# Substitutions in a minibinder against a putative nickel-responsive regulator

The binder covered a surface of a putative nickel-responsive regulator from Halomonadaceae made up of an exposed β-strand, the histidine-bearing loop that follows it, and part of a neighbouring helix. The target sequence may represent one domain of the protein. All structures and binding effects described here were computed, and none was measured.

Target sequence: MQRVTITLDDELLEAIDERVRSHNYQGRSEAMRDLLRTGLLDSRQQQPGTSRHCMATLSWVFDHGTRDLAQRLSHLFHVHHALIHTTLEVPLDHDHSLSVAVLKGESQRVHALTERVISERGVRHGRAFMVPIDPDIEEHLHGDQIEPHTHWRVRDS

Starting minibinder, 67 residues: GIKETVTKIKDDIVSIKLSYSYIYDGEELTASATQIVKKNKDGKFEVPQSLINNALLAMELAKEFHN

A model of the two together, with the target as the first chain:
Amino acid sequence: MQRVTITLDDELLEAIDERVRSHNYQGRSEAMRDLLRTGLLDSRQQQPGTSRHCMATLSWVFDHGTRDLAQRLSHLFHVHHALIHTTLEVPLDHDHSLSVAVLKGESQRVHALTERVISERGVRHGRAFMVPIDPDIEEHLHGDQIEPHTHWRVRDS
Amino acid sequence: GIKETVTKIKDDIVSIKLSYSYIYDGEELTASATQIVKKNKDGKFEVPQSLINNALLAMELAKEFHN
Repeated sequence: MQRVTITLDDELLEAIDERVRSHNYQGRSEAMRDLLRTGLLDSRQQQPGTSRHCMATLSWVFDHGTRDLAQRLSHLFHVHHALIHTTLEVPLDHDHSLSVAVLKGESQRVHALTERVISERGVRHGRAFMVPIDPDIEEHLHGDQIEPHTHWRVRDS
Repeated sequence: GIKETVTKIKDDIVSIKLSYSYIYDGEELTASATQIVKKNKDGKFEVPQSLINNALLAMELAKEFHN
């Protein structure tokens, strides 16, 4: 076990102390190790990982008051249609909608698309969740012919 | 009712949007779902049941949120 020293502002330290109390940690060190472990795992979930393929959800708040945002996103999804499975849009108020997209494809391309959408002006609260998957190609008969068929499997990392 | 919009991507690929429009506080709002659909073996673009289910979900959520 290695020791490190860090400097924290007062607000962050108070938040850590509140968590120690509310979650029954033995002290600050235990709480901080747990938060760091959780943060590192959460960061990996937003990255493509080592798998060549992934399935992902992408959610955001769409600001209808931003000029050309609908057109820009429509164009982006049209160009990258091979990565898009489904989208869902639910109005929240006159100016905002909750949008969700289900994505699947090559991990680096899916990740790049999520980053592109999240960074668009007028997109708020963007978040991607990426699940690495592996293909397993099977052959089976379709009438008199053998045709390949892909089965997808979730990968741990 | 629910409106269907089909946007051509390629000869064998379209985007199908099912949308529900309603009036809330004097303005028209739209809940929707889309799905990328490939041409089937019969040369037709069929609306997937999953898209219908997602559009109904979007509509029900919008109704509940604004009731």

In the starting model, the binder's third strand paired with the target strand, with binder S32, T34 and I36 forming backbone hydrogen bonds to target E89, T87 and H85, respectively. Binder A58, L61 and F65, all on its helix, lay against target L88, V90 and L92. At one end of the site, binder I9 met the target's helical H78 and H81. At the other, binder Y22, L29 and H66 surrounded target P91, while binder D25 and E27 reached the loop residue H94.

Each design was made from, and compared with, the best sequence up to that point, called the parent sequence. Substitutions always refer to the binder.

## 1. S32→Y

S32→Y, in the third strand, left predicted binding about the same. Serine had paired with target E89 through the backbone. Tyrosine kept that pairing, packed against E89 and formed a further hydrogen bond to it. A bond to an exposed glutamate competes with water, which may explain why it brought no clear benefit. The parent sequence was retained.

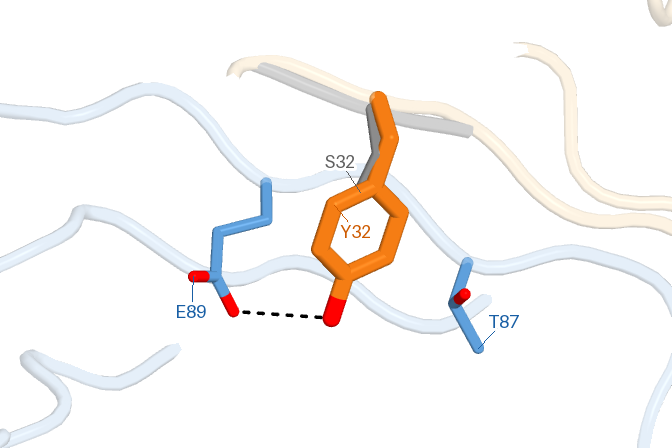
S32→Y is shown near target T87 and E89, with the old side chain in gray, the new one in orange and target residues in blue. Each close-up shows one of several predicted models, with close polar atoms joined by dashes; only those that persist from model to model count as bonds in the text.

## 2. I13→M + E27→M

With I13→M + E27→M, the modelled interaction became weaker. In the second strand, M13 reached target H81, with which isoleucine had made no consistent contact. In the third strand, M27 still lay against target H94 but lacked the hydrogen bond that glutamate had made. Losing a polar partner for the histidine may have outweighed the new packing, although the substitutions were not tested separately. Neither was kept.

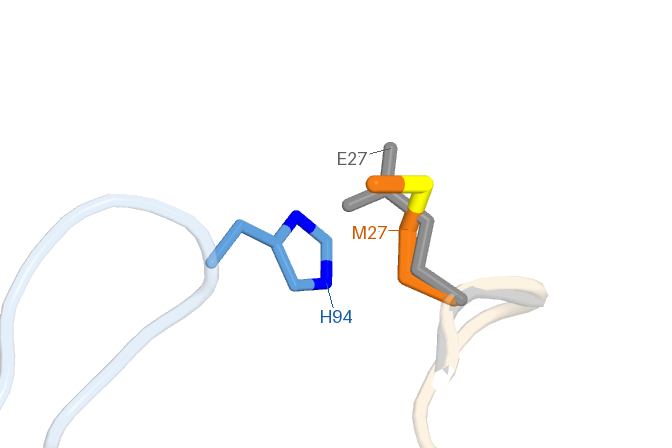
E27→M is shown beside target H94.

## 3. Y22→I + E27→T

Y22→I + E27→T produced a predicted loss. The Y22 ring, on the second strand, had rested on target P91, whereas isoleucine made no lasting contact with the target. T27 only grazed target H94, giving up glutamate's hydrogen bond and close packing. Elsewhere, binder L29 gained contact with H94 and binder A62 with P91, while binder A58 lost target L88.

Aromatic rings stack well on proline, and both replacements were shorter than the originals, so reduced reach is a plausible cause. The loss could not be assigned to either substitution, and both were discarded.

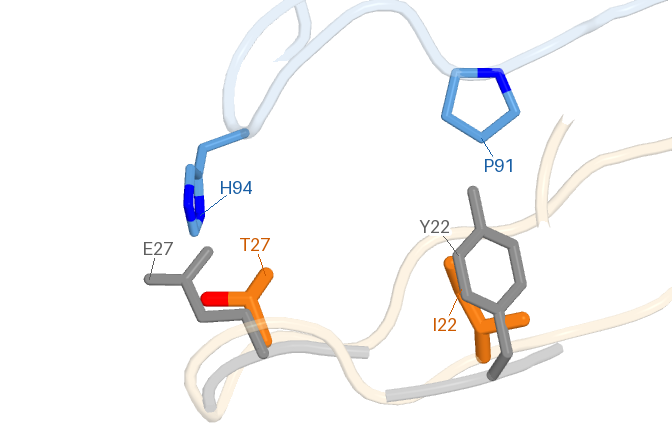
Y22→I and E27→T are shown with target P91 and H94.

## 4. F65→L

F65→L, near the end of the binder helix, was predicted to stabilize the complex. Phenylalanine had packed against target L92, while leucine only brushed V90, P91 and L92. Farther away, binder Y24 came into contact with target H94. Since direct packing at position 65 became lighter, the benefit may have been indirect, with a smaller hydrophobic side chain letting the binder settle against the target loop. This design became the parent sequence.

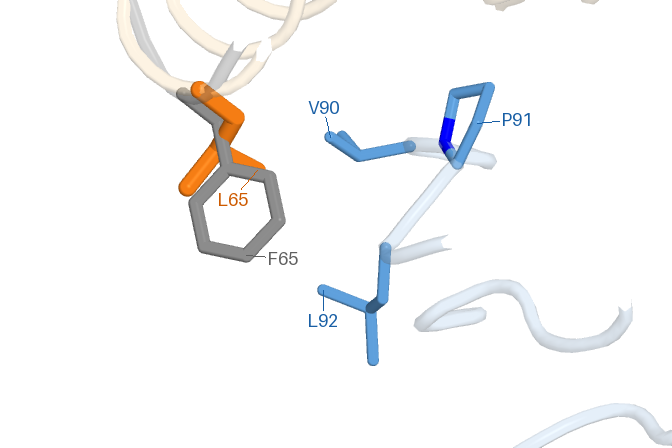
F65→L is shown next to target V90, P91 and L92.

## 5. Y24→W + E27→Q

Y24→W + E27→Q gave a predicted gain. At position 24 of the second strand, tyrosine had contacted target H94, and tryptophan covered both D93 and H94. Q27 preserved the packing and hydrogen bonding of glutamate with H94.

The broader indole ring probably suited the loop, and removing a negative charge near target D93 may also have helped. The two contributions could not be separated here. Both substitutions were carried forward with L65.

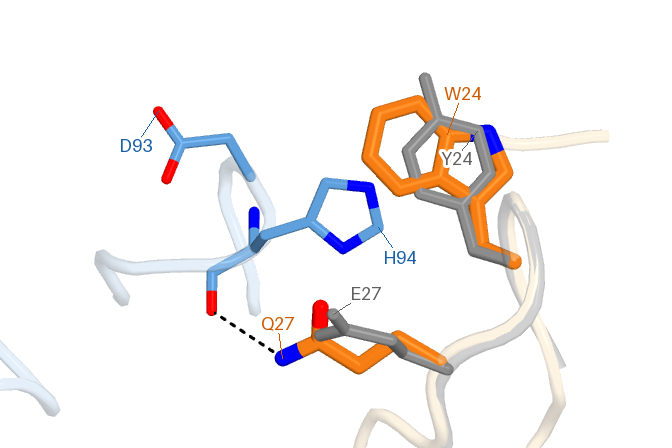
Y24→W and E27→Q are shown with target D93 and H94.

## 6. L29→N + A31→G

A large predicted loss followed L29→N + A31→G, both in the third strand. Leucine had packed on target P91, but asparagine left it and made only faint contact with D93 and H94. Position 31 remained in marginal contact with target E89 and P91. Along the same strand, the backbone of binder T34 lost a hydrogen bond to target T86.

Asparagine offers little nonpolar surface to a proline ring, and glycine tends to loosen β-strands. Either effect, or both, could have been responsible. The design was set aside.

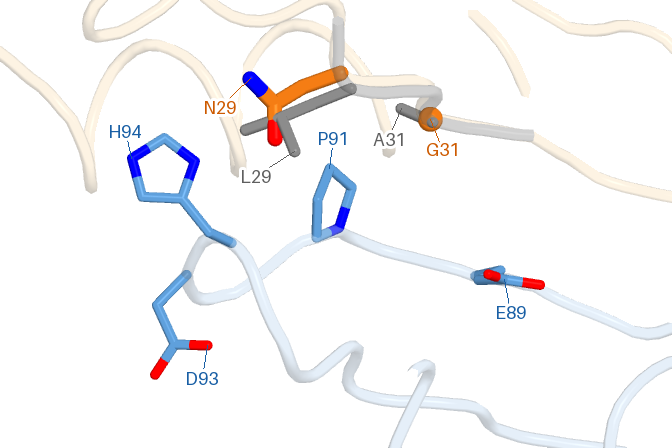
L29→N and A31→G are shown with target E89, P91, D93 and H94.

## 7. E60→S

E60→S made no appreciable difference to the modelled interaction. Neither glutamate nor serine at this helix position had a persistent contact with the target, consistent with a side chain that lay outside the interface. The parent sequence kept E60.

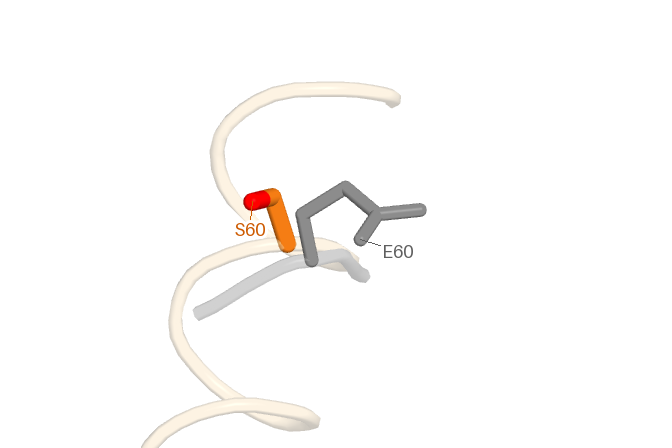
E60→S is shown with no target residue close enough to be drawn.

## 8. L29→K

By the model, L29→K left the binder about as likely to bind as before. Lysine maintained leucine's packing on target P91, extended to H94 and hydrogen-bonded to the backbone of D93 and H94. Its long aliphatic stem evidently could stand in for leucine in a way that asparagine had not. The added bonds may only have repaid the cost of immobilizing and partly desolvating a flexible, charged side chain. L29 was retained.

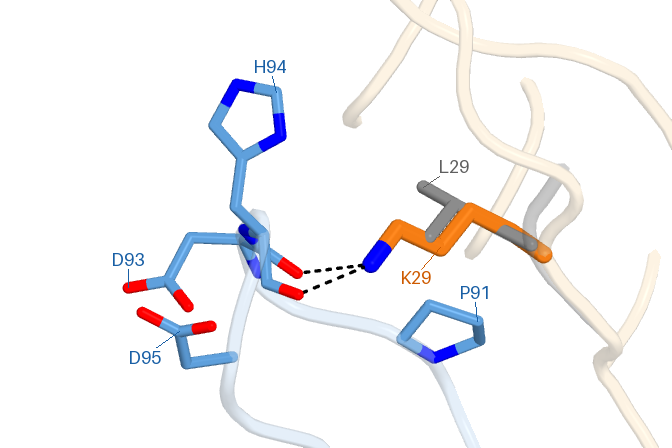
L29→K is shown near target P91, D93, H94 and D95.

## 9. W24→S

W24→S was predicted to destabilize the complex. Tryptophan had covered target D93 and H94, whereas serine scarcely reached H94. Binder L29 picked up contact with that histidine. Binder H66 also shifted, losing its packing on target P91 and moving its hydrogen bond from the backbone of L92 to that of P91. The result suggested that the large ring both covered the loop and helped position nearby contacts. W24 stayed in the parent sequence.

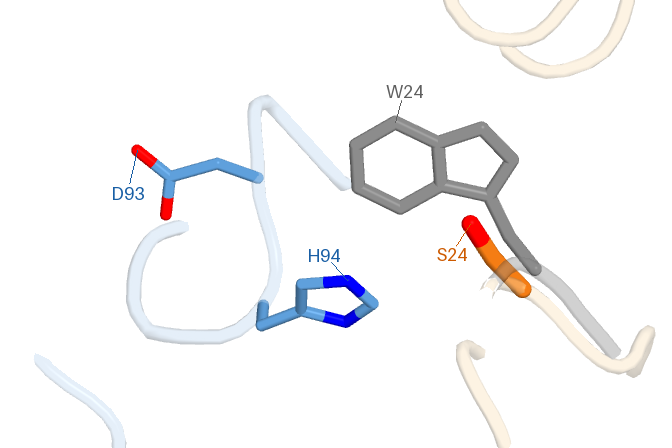
W24→S is shown with target D93 and H94.

## 10. W24→T

W24→T made the modelled interaction much weaker. Like serine, threonine lost the packing on target D93 and H94, retaining only a slight touch on H94. Binder H66 underwent the same rearrangement, and binder A62 gained contact with target P91. Both small replacements pointed to a need for a broad side chain here, but the contacts did not explain why threonine fared worse. The substitution was not kept.

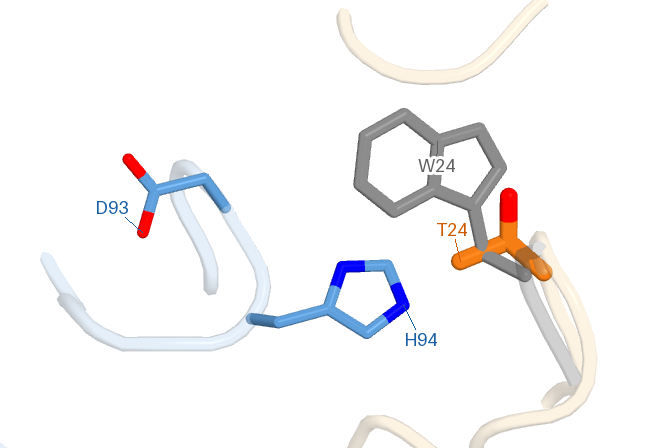
W24→T is shown beside target D93 and H94.

## 11. K10→R + A58→S

The design carrying K10→R + A58→S was less likely to bind, by the model. In the first strand, lysine had lightly touched target H81, and arginine had no stable target contact. In the helix, S58 packed on target L88 as alanine had done.

A hydroxyl is a poorer match for a leucine side chain than a methyl group, and serine favors helices less than alanine does. That makes position 58 a plausible source of the loss, though R10 could not be excluded. Both substitutions were dropped.

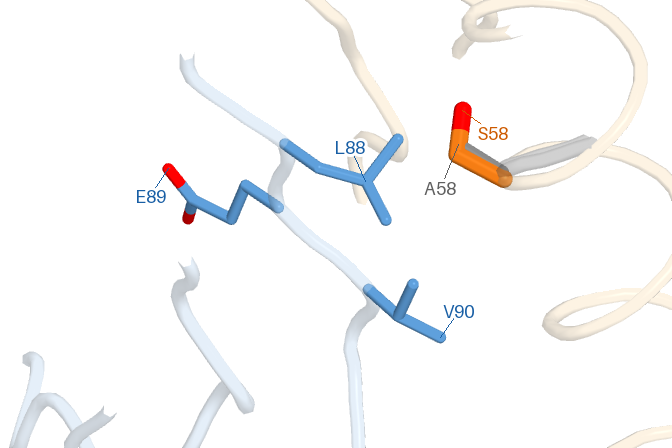
A58→S is shown near target L88, E89 and V90.

## 12. N54→H

N54→H, in the helix, was essentially neutral for predicted binding. Asparagine had made glancing contact with target T86 and L88, while histidine packed against T86. Binder Q35 gained a hydrogen bond to T86, but binder T34 lost its backbone bond to T86 and a hydrogen bond to T87. These gains and losses may have cancelled. The parent sequence was unchanged.

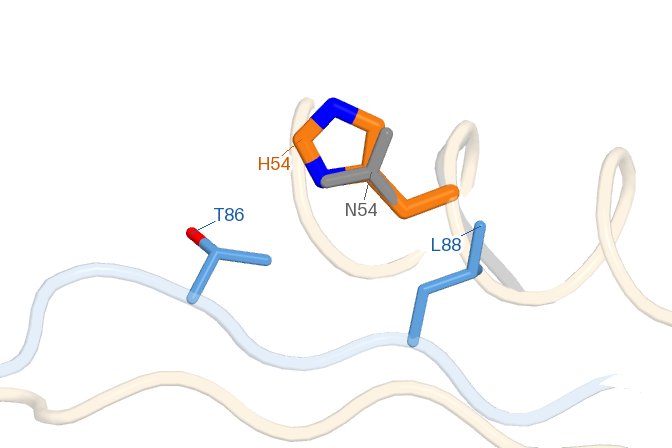
N54→H is shown with target T86 and L88.

## 13. D25→E

The modelled interaction grew stronger with D25→E, in the loop joining the binder's second and third strands. Both aspartate and glutamate packed against target H94, and binder Q27 lost a hydrogen bond to that residue. The contacts therefore did not account for the gain. One possibility is that the extra methylene placed the carboxylate more comfortably beside the histidine. E25 joined W24, Q27 and L65 in the parent sequence.

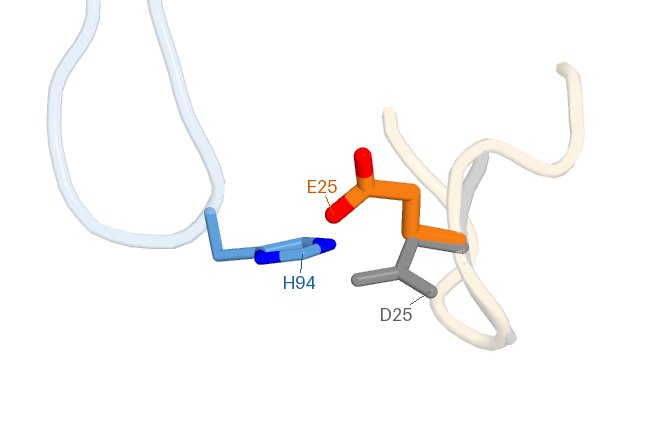
D25→E is shown next to target H94.

## 14. L29→M + T34→G

L29→M + T34→G, both in the third strand, yielded neither a clear predicted gain nor a loss. Methionine kept leucine's contact with target P91 and also reached H94, in keeping with the tolerance for a long side chain seen with lysine. Glycine lost the threonine hydroxyl's hydrogen bond to target T87 and the backbone bond to T86, but its backbone stayed paired with T87. The pair alone could not distinguish two neutral changes from opposing ones. Neither was adopted.

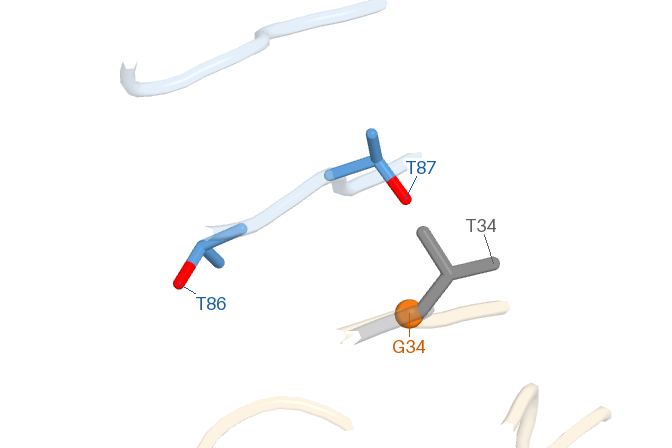
T34→G is shown with target T86 and T87.

## 15. Y20→E + I23→E

Y20→E + I23→E, both in the second strand, weakened the modelled interaction. Neither position made sustained contact with the target before or after, so direct contacts offered no explanation. Tyrosine and isoleucine favor β-strands more than glutamate does, and replacing them may have unsettled the strand bearing Y22 and W24. Added negative charge was another possible cause. The parent sequence was retained.

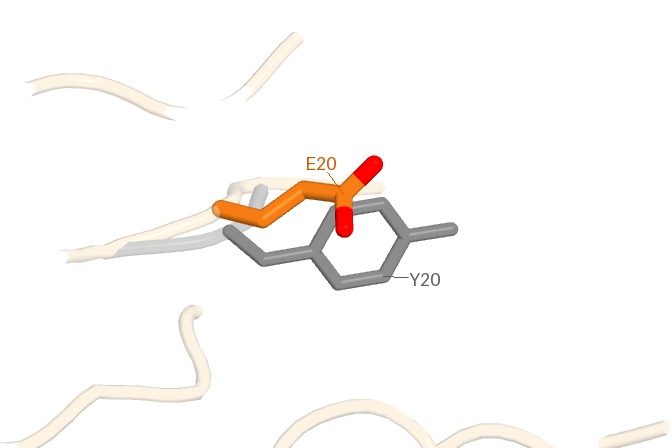
Y20→E is shown without target residues, none being near enough to draw.

## 16. T34→G

T34→G alone left the predicted stability of the complex roughly unchanged. As in design 14, the side-chain hydrogen bond to target T87 and the backbone bond to T86 disappeared, while backbone pairing with T87 persisted. The threonine side chain thus appeared dispensable, which also implied that L29→M had been close to neutral. T34 remained in place.

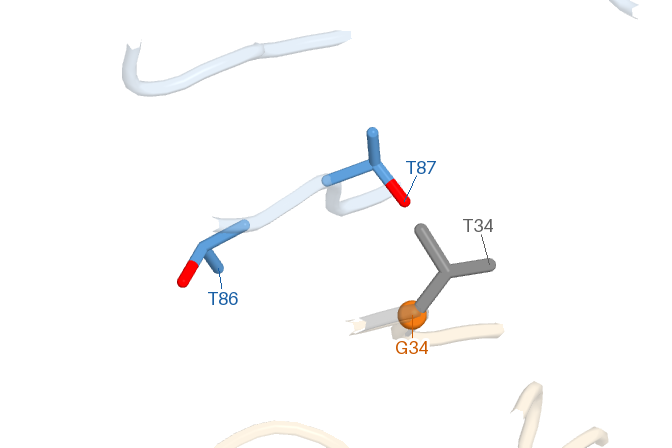
T34→G is shown beside target T86 and T87.

## 17. L65→K

L65→K resulted in a predicted loss. Leucine had sat lightly against target V90, P91 and L92, whereas lysine packed on L92, as the original phenylalanine had. Both residues that pressed on L92 thus fared worse than leucine. A compact hydrophobic group may fit this position best, and lysine would also bring a charge close to a nonpolar patch. L65 was kept.

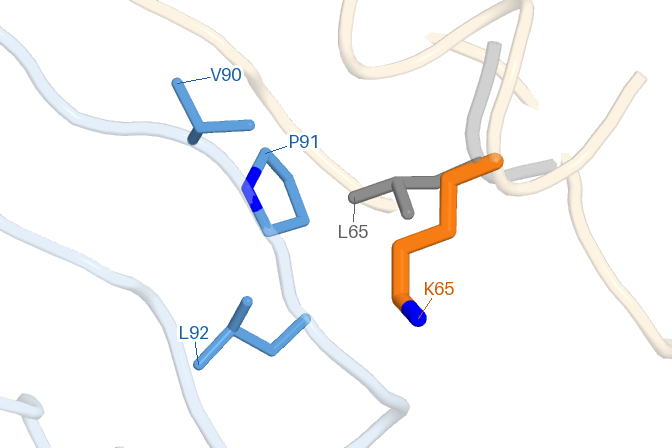
L65→K is shown with target V90, P91 and L92.

## 18. A62→F

The model made binding less likely with A62→F, in the helix. Alanine had only skimmed target V90 and P91. Phenylalanine packed on P91, but binder Y22 lost its own contact with that proline. The new ring apparently displaced an existing partner, suggesting that there was little spare room around P91. The substitution was not adopted.

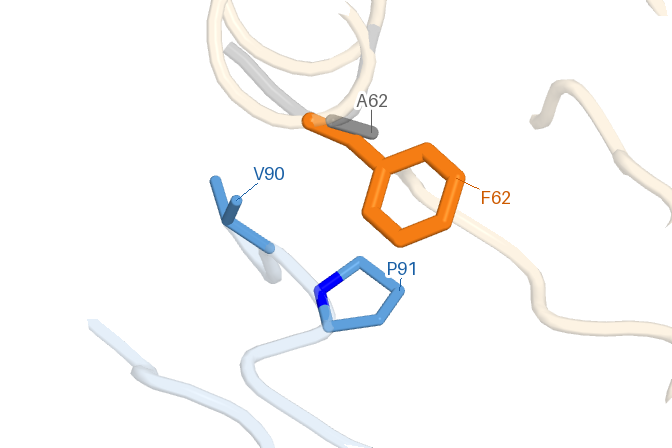
A62→F is shown near target V90 and P91.

## The best design and the target's preferences

Design 13 was the best overall. It carried Y24→W + D25→E + E27→Q + F65→L and showed a large predicted gain over the starting binder, with a confidently modelled interface.

Final sequence: GIKETVTKIKDDIVSIKLSYSYIWEGQELTASATQIVKKNKDGKFEVPQSLINNALLAMELAKELHN

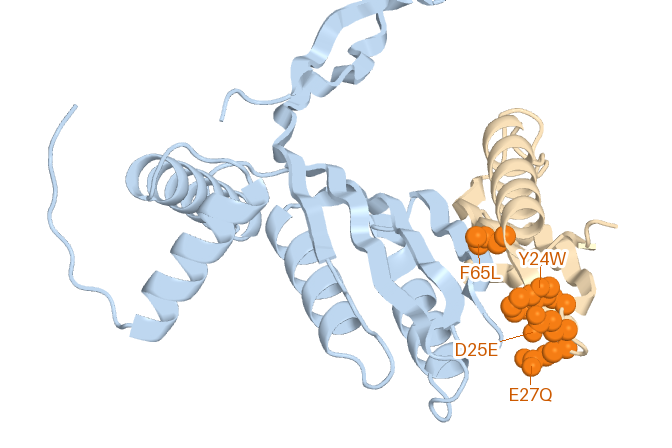
The final complex is shown with the target in pale blue, the binder in pale orange and the side chains that differ from the start as orange spheres.

In the final model, binder S32, T34 and I36 still paired with the target strand, and binder I9, K10 and I13 lay against target H81. Binder H66 packed on target P91 and L92 and hydrogen-bonded to the L92 backbone. Binder W24, E25 and Q27 gathered around target H94, with hydrogen bonds from the W24 backbone to the histidine and from Q27 to its backbone.

The predictions favored a binder that pairs its backbone with target H85, T87 and E89 and closely covers the stretch from P91 to H94. Side chains mattered little in the substitutions tried at binder positions 32 and 34. At the target loop, the preference was for a large aromatic residue at binder position 24 and glutamate over aspartate at 25, with a long polar side chain at 27 less firmly supported. Target P91 was well served by binder Y22 and by an extended aliphatic segment at 29, whether from leucine, methionine or lysine. Against target L88 to L92, the favored helix face was compact and nonpolar, with A58, L61, A62 and L65.

The predictions argued against small residues at binder position 24, a bulky ring at 62, and phenylalanine or lysine at 65. Paired substitutions also cautioned against N29 with G31, serine at 58, and glutamates at 20 and 23, without isolating any one of them. Added contacts often brought no predicted benefit, particularly when an existing contact was lost in exchange.